Target, an actinomycete type II peptidyl carrier protein (PCP): MSTVSDTAAGSSLEEKVTRIWTGVLGTSGEEGATFIELGGQSVSAVRIATRIQEELDIWVDIGVLFDDPDLPTFIAAVVRTADAAGGEGSGTQ

Starting binder, a nanobody (VHH): QVQLQESGGGLVQAGGSLRLSCTTSGRTDRIKVLSWFRQAPGEEREFVGAILGRNDRTDYADSVKGRFTISRDNAKNTFYLQMNSLKTEDTAVYYCAAWVPGDEDPRELDVYWGQGTQVTVSS

Structure prediction before any mutation:
């Protein structure tokens, strides 16, 4: 089982967050590498958070990145944030 | 292009308050995030807080939460940092920054900085 490949429904958000993370930090990342290990800084944190807000309309706290997550941990935080805030879109289409 | 100019810095006693202003000009309609950073001598520039242009949501560094507040006046192209309960460790040069999509690749955010304003908190 892959984290994204076995269902189409799971791939859009996690893949989008991965692209933003990788695009800002300049690397696809080694397994387990953390924000700071990938060269993240205060400026990078604002850049990642801003892209997530603008591209995905998800309001992740910038402070999440200062906790030095790896990518899976950051994705989980973004998903949790989307679920908590997404009540206005909770109805199905 | 965006230009930023900070003002309002100065000398204040610990426990006091100070309000910084950042006036923006140029292509201000493209600004996505406005933020404050600070830098003490010999240290790296440190995030203080930010306000997003879409919904005025704010986010703050843990060291300033509950003491600092960011607000914005779009009619004046100005945003503010209200600093209360100031401590000597808040002494720094404060910079405002604007985050704007790049002209060639909108995913590449450009950052524009002001020249900085000195805040000195005396005991």
């Amino acid at each position: 089982m892959s984290t994204v490949s076995d269902t189409a429904a799971g791939s859009s958000l996690e893949e989008k967050v991965t692209r933003i993370w990788t695009g800002v930090l300049g690397t696809s990342g080694e397994e387990g590498a953390t924000f700071i290990e990938l060269g993240g800084q205060s400026v990078s944190a604002v850049r990642i958070a801003t892209r997530i807000q603008e591209e995905l309309d998800i309001w992740v706290d910038i402070g999440v990145l200062f906790d030095d997550p790896d990518l899976p941990t950051f994705i989980a935080a973004v998903v949790r944030t989307a679920d908590a805030a997404g009540g206005e879109g909770s109805g199905t289409q | 292009q965006v230009q930023l100019q900070e003002s309002g810095g100065g000398l204040v006693q610990a426990g006091g308050s100070l309000r910084l202003s950042c006036t923006t000009s140029g292509r201000t309609d493209r600004i996505k995030v406005l933020s404050w950073f600070r830098q003490a001598p010999g240290e790296e520039r440190e995030f203080v807080g930010a306000i997003l242009g879409r919904n005025d949501r704010t986010d703050y560094a843990d060291s300033v939460k509950g003491r600092f507040t960011i607000s914005r006046d779009n009619a004046k192209n100005t945003f503010y940092l209200q600093m209360n309960s100031l401590k000597t460790e808040d002494t720094a040069v404060y910079y405002c920054a604007a985050w704007v999509p790049g002209d060639e690749d909108p995913r590449e955010l450009d950052v524009y900085w002001g020249q900085g304003t000195q805040v000195t908190v005396s005991s």

The modelled site combined nonpolar residues of the target (Val43, Val46, Ile62 and Phe66 in helices, Trp59 in a loop) with a polar helical stretch bearing Arg47, Thr50, Arg51, Gln53, Glu54 and Glu55. The loop also contributed the acidic Asp57 and Asp61. The starting nanobody covered this surface with its three CDR loops and the framework residues Phe37, Phe47 and Trp113.

All structures were predicted, and every effect on binding was judged from a model's scoring of the interface rather than measured. Each candidate carried one substitution in the nanobody and was compared with the parent sequence, the best design up to that point. Numbering runs sequentially along each chain and follows no antibody scheme.

## Candidate 1: Arg107→Ile

Arg107→Ile, in CDR3, scored about level with the parent sequence and was not kept. The arginine had sat close to the like charge of target Arg51, a residue that isoleucine only grazed. Removing this potential repulsion brought no evident benefit, which suggested that it had cost little.

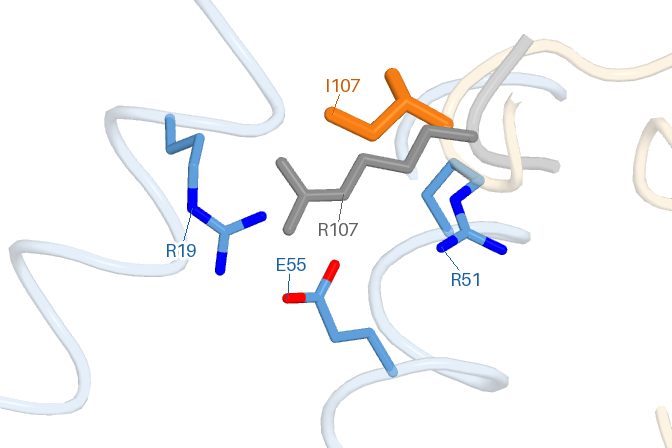
Arg107→Ile beside target Arg19, Arg51 and Glu55, with the old side chain in gray, the new one in orange and target residues in blue. Each close-up shows one of several predicted models, with close polar atoms joined by dashes; the text counts only contacts that most of the models share.

## Candidate 2: Leu52→Phe

With Leu52→Phe in CDR2, the candidate scored far above the parent sequence and replaced it. Leucine had rested against target Gln53 and Trp59. Phenylalanine preserved those contacts and also reached target Ile62, so the larger ring probably covered this partly nonpolar patch more fully.

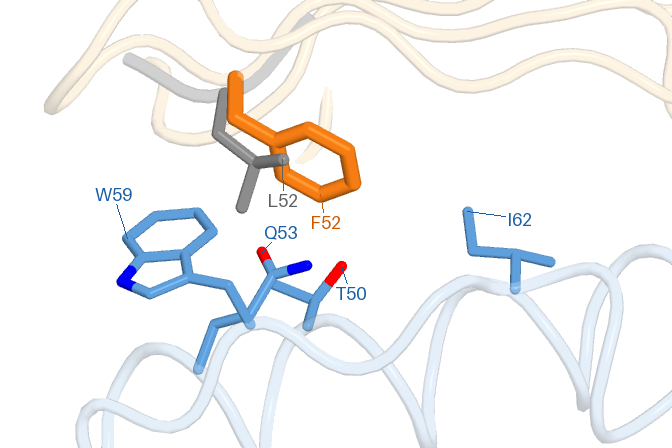
Leu52→Phe among target Thr50, Gln53, Trp59 and Ile62.

## Candidate 3: Arg57→Ile

The CDR2 substitution Arg57→Ile scored below the parent sequence and was dropped. Either side chain lay against target Trp59, and binder Lys32 even regained a salt bridge to target Glu54 seen in the starting design. The contacts therefore did not explain the decline, although a flat, cationic guanidinium group may suit a tryptophan ring better than a branched hydrocarbon does.

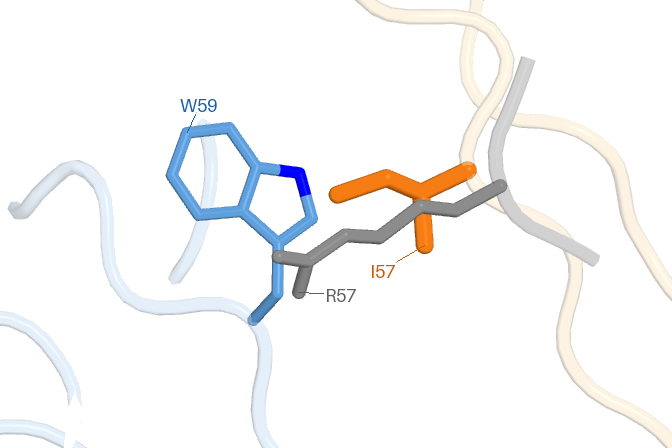
Arg57→Ile next to target Trp59.

## Candidate 4: Arg54→Trp

Arg54→Trp, also in CDR2, fell below the parent sequence. The arginine had formed salt bridges with target Glu54 and Asp57 while leaning on Trp59, whereas tryptophan found no stable partner. Binder Lys32 paired with target Glu54, but this apparently could not offset the loss of a positive charge beside the acidic patch. Arginine was retained.

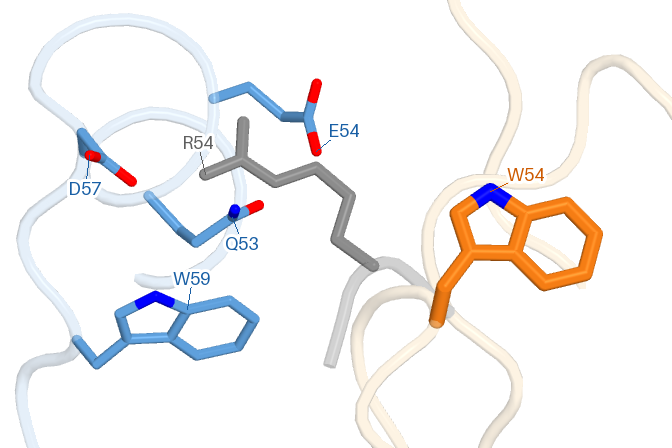
Arg54→Trp with target Gln53, Glu54, Asp57 and Trp59.

## Candidate 5: Arg107→Asp

The charge reversal Arg107→Asp left the score essentially unchanged and was not adopted. In the current parent sequence, binder Arg107 lay near target Arg51 but also rested against target Glu55 in a salt bridge. Aspartate made a backbone hydrogen bond to Arg51 while placing its negative charge near Glu55. Each charge thus faced both an attractive and a repulsive neighbour, and the effects may have cancelled.

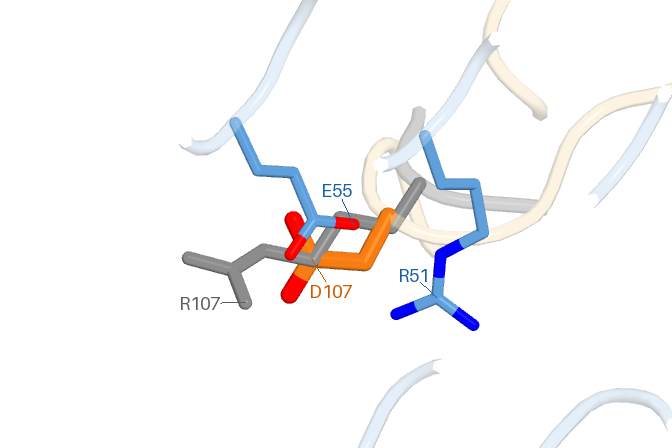
Arg107→Asp alongside target Arg51 and Glu55.

## Candidate 6: Arg107→Asn

Arg107→Asn scored on a par with the parent sequence, which stayed in place. The neutral amide gave up both the salt bridge to target Glu55 and the repulsion from target Arg51. Asparagine still touched Glu55 and made a backbone hydrogen bond to Arg51. With basic, acidic, polar and nonpolar residues faring alike, this side chain appeared to contribute little overall.

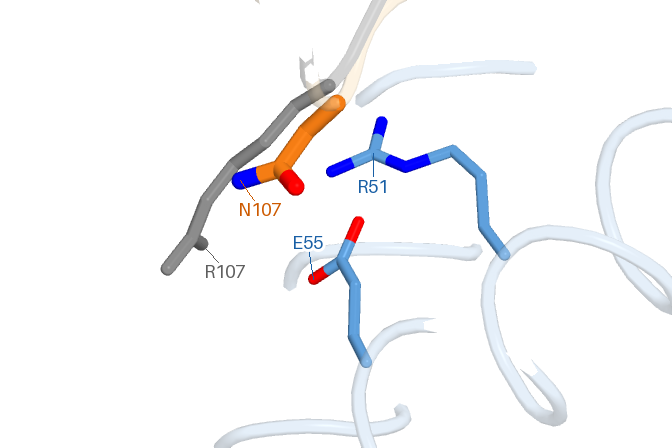
Arg107→Asn near target Arg51 and Glu55.

## Candidate 7: Arg54→His

The candidate carrying Arg54→His scored below the parent sequence and was set aside. Histidine made no persistent contact, losing arginine's salt bridges to target Glu54 and Asp57 and its packing against Trp59, although binder Lys32 again paired with target Glu54. Being shorter and mostly uncharged at neutral pH, histidine probably lacked the reach and charge that this patch favored.

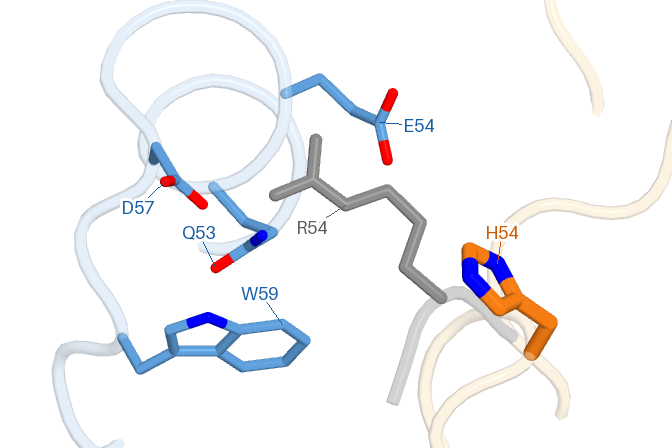
Arg54→His shown with target Gln53, Glu54, Asp57 and Trp59.

## Candidate 8: Trp99→Tyr

In CDR3, Trp99→Tyr came in below the parent sequence and was not kept. Tryptophan had covered target Val43, Val46 and Arg47. Tyrosine no longer reached Val43, and binder Phe37 lost its contact with target Val46. Around target Glu54, binder Lys32 gained a salt bridge and binder Arg54 gained packing, but poorer coverage of the valines seemed to matter more.

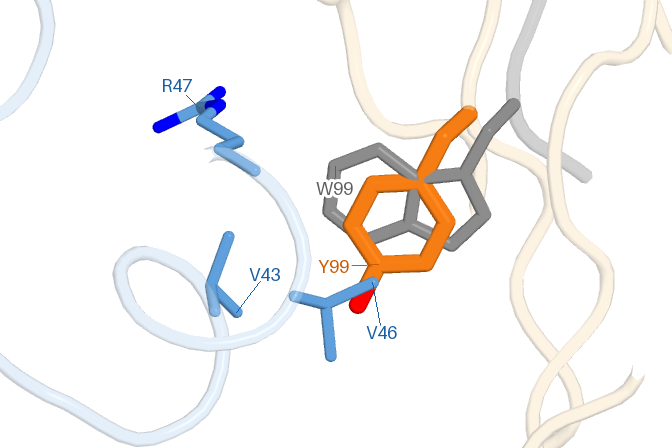
Trp99→Tyr beside target Val43, Val46 and Arg47.

## Candidate 9: Arg54→Lys

Arg54→Lys scored about the same as the parent sequence, so arginine stayed. Lysine held on to the salt bridge with target Asp57 and the contact with Trp59, though not the bridge to Glu54. Set against tryptophan and histidine, this result suggested that a long, positive side chain able to reach Asp57 and Trp59 was sufficient.

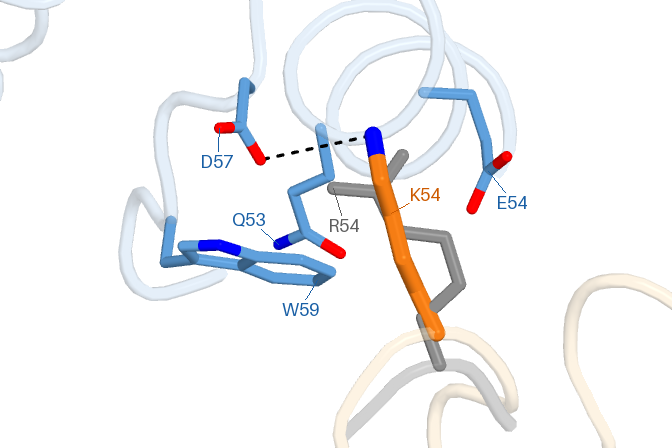
Arg54→Lys alongside target Gln53, Glu54, Asp57 and Trp59.

## Candidate 10: Phe52→Lys

Phe52→Lys made no appreciable difference to the score and was not carried forward. Like phenylalanine, lysine lay against target Gln53, Trp59 and Ile62. It added a hydrogen bond to the backbone of target Val60, and binder Lys32 formed its salt bridge with target Glu54. An aromatic ring thus appeared dispensable, perhaps because lysine's hydrocarbon stem could cover similar ground.

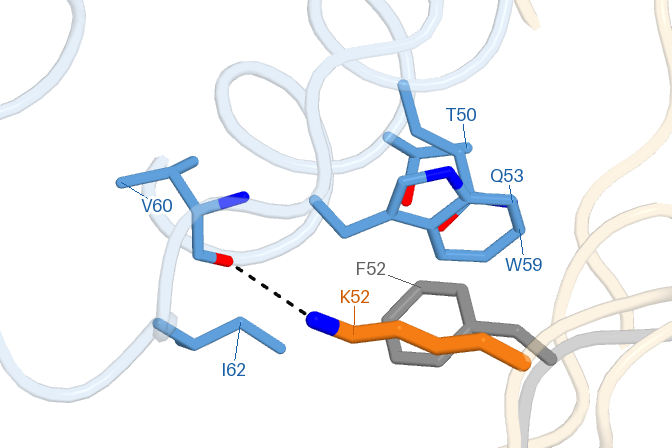
Phe52→Lys among target Thr50, Gln53, Trp59, Val60 and Ile62.

## Candidate 11: Trp99→Asp

Trp99→Asp scored far below the parent sequence and was discarded. Where tryptophan had packed against target Val43, Val46 and Arg47, aspartate only brushed Val46 and Arg47, forming no salt bridge with the latter. A short, charged side chain probably left the nonpolar surface poorly covered and was itself costly to shield from water. New packing between binder Arg54 and target Glu54 did not compensate.

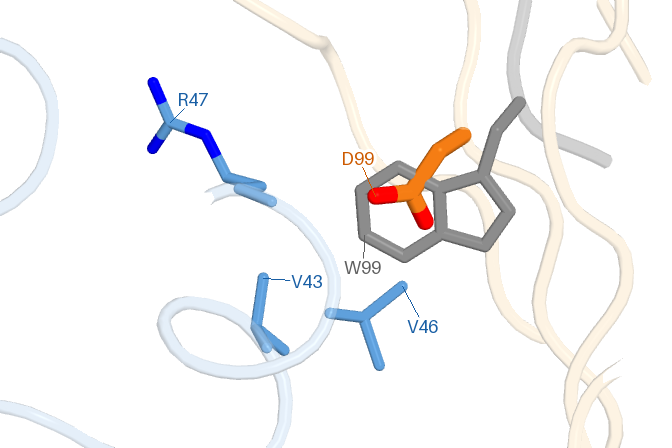
Trp99→Asp with target Val43, Val46 and Arg47.

## Candidate 12: Val33→Leu

Val33→Leu, in CDR1, put the candidate below the parent sequence, and valine was retained. Valine had sat against target Thr50, whereas leucine made only glancing contact with Thr50 and Val46. Since the larger residue packed less well, the compact, β-branched shape of valine may have fitted this space better.

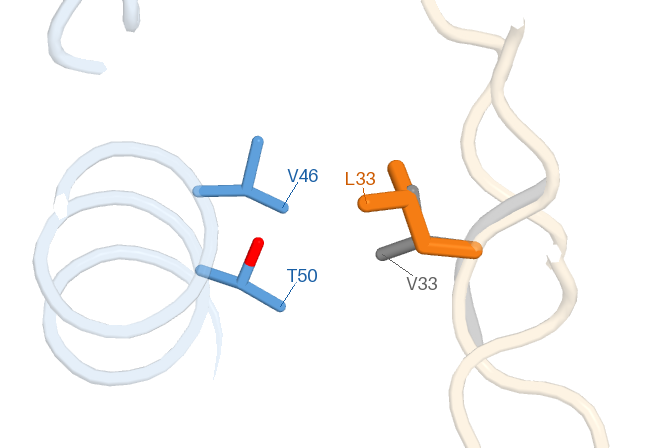
Val33→Leu next to target Val46 and Thr50.

## Candidate 13: Trp99→Phe

Trp99→Phe scored above the parent sequence and was carried forward with Phe52. Phenylalanine maintained tryptophan's contacts with target Val43, Val46 and Arg47. Binder Lys32 gained the salt bridge to target Glu54 and binder Phe37 lost touch with target Val46, but both changes had also accompanied tyrosine. The contacts did not clearly explain the gain over tryptophan. A ring with no polar group may simply have matched the valine surface best.

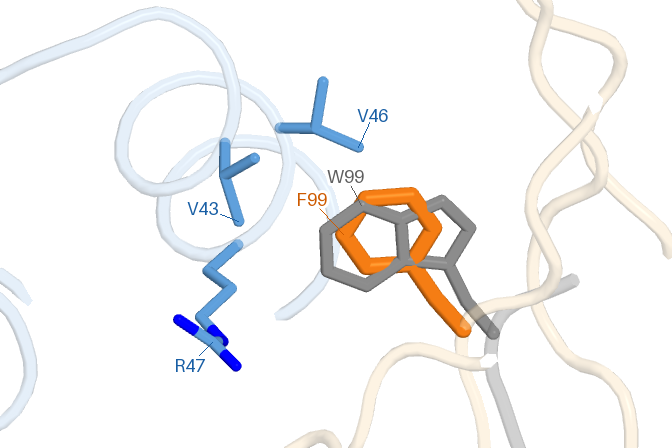
Trp99→Phe alongside target Val43, Val46 and Arg47.

## Candidate 14: Phe52→Ser

With Phe52→Ser, the candidate scored above the parent sequence and took its place. In the Phe99 background, binder Phe52 had touched target Gln53 and Trp59 but no longer Ile62. Serine stayed against Trp59 and formed a hydrogen bond with Gln53.

Other contacts changed as well. Binder Lys32 exchanged its salt bridge to target Glu54 for a backbone hydrogen bond to target Gln53. Binder Val33 gained contact with target Trp59 as binder Arg54 and Asn55 lost theirs, and binder Phe37 again met target Val46. The small polar residue may have let CDR1 settle closer, helping by a different route from the extended packing of phenylalanine or lysine.

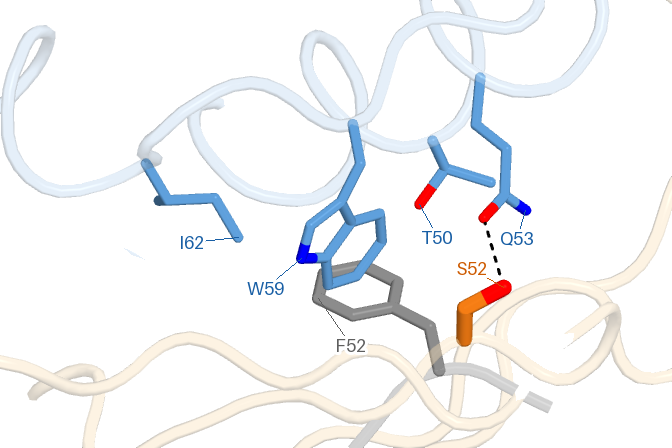
Phe52→Ser among target Thr50, Gln53, Trp59 and Ile62.

## Candidate 15: Lys32→Glu

Lys32→Glu, in CDR1, fell far below the parent sequence and was rejected. Lysine had lain against target Glu54 and made a backbone hydrogen bond to Gln53. Glutamate lost that bond and, still touching Glu54, brought negative charges together. The predicted pose shifted, plausibly through this repulsion. Binder Val33 and Phe37 parted from target Trp59 and Val46, respectively, and binder Arg45 lost its backbone hydrogen bond to target Ser42.

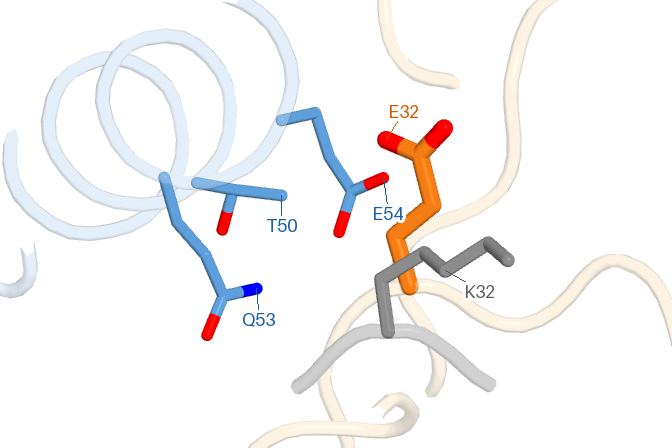
Lys32→Glu beside target Thr50, Gln53 and Glu54.

## Candidate 16: Lys32→Arg

Lys32→Arg scored roughly level with the parent sequence, so lysine remained. Arginine preserved the backbone hydrogen bond to target Gln53 and the packing against Glu54, with which it also formed a salt bridge. That bridge brought no clear gain, suggesting that avoiding repulsion mattered more here than forming a direct ion pair.

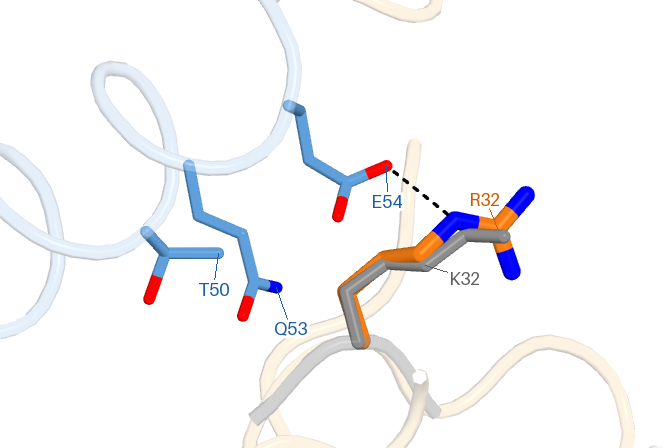
Lys32→Arg with target Thr50, Gln53 and Glu54.

## Final design and predicted preferences

The best design was candidate 14, which differed from the start by Leu52→Ser + Trp99→Phe. It scored far above the starting nanobody, and its interface was predicted with confidence.

Final sequence: QVQLQESGGGLVQAGGSLRLSCTTSGRTDRIKVLSWFRQAPGEEREFVGAISGRNDRTDYADSVKGRFTISRDNAKNTFYLQMNSLKTEDTAVYYCAAFVPGDEDPRELDVYWGQGTQVTVSS

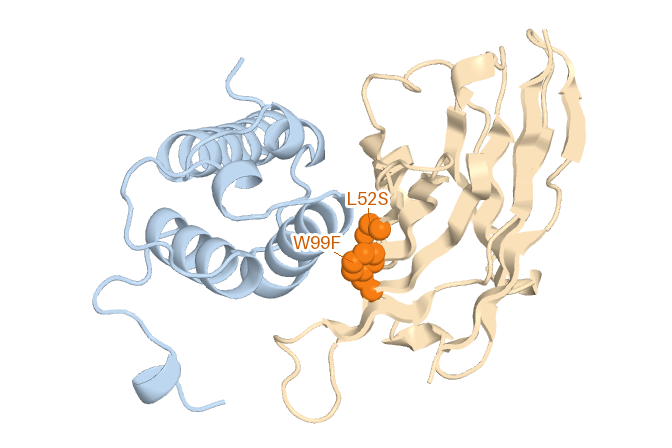
The whole final complex, with the target in pale blue, the binder in pale orange and the substituted side chains, Ser52 and Phe99, as orange spheres.

The predictions favored aromatic cover over the target's nonpolar helical surface. At binder position 99, facing target Val43, Val46 and Arg47, phenylalanine ranked first, ahead of tryptophan, tyrosine and, far behind, aspartate. Binder Phe37, Phe47 and Trp113 extended this cover, Leu109 lay against target Arg47, Thr50 and Arg51, and binder Asp59 hydrogen-bonded to the backbone of target Ile62, though none of these was varied.

Along the acidic edge formed by target Glu54 and Asp57, the predictions favored lysine or arginine at binder positions 32 and 54. Near target Thr50, Gln53 and Trp59, they preferred valine to leucine at binder position 33 and arginine to isoleucine at 57. Binder position 52 accepted either a long side chain reaching target Ile62 or a serine bonded to target Gln53, with serine ahead of phenylalanine once Phe99 was present. Position 107 tolerated every residue tried.

The choices to avoid for predicted binding were tryptophan or histidine at binder position 54 and, above all, an acidic side chain at position 32 or 99.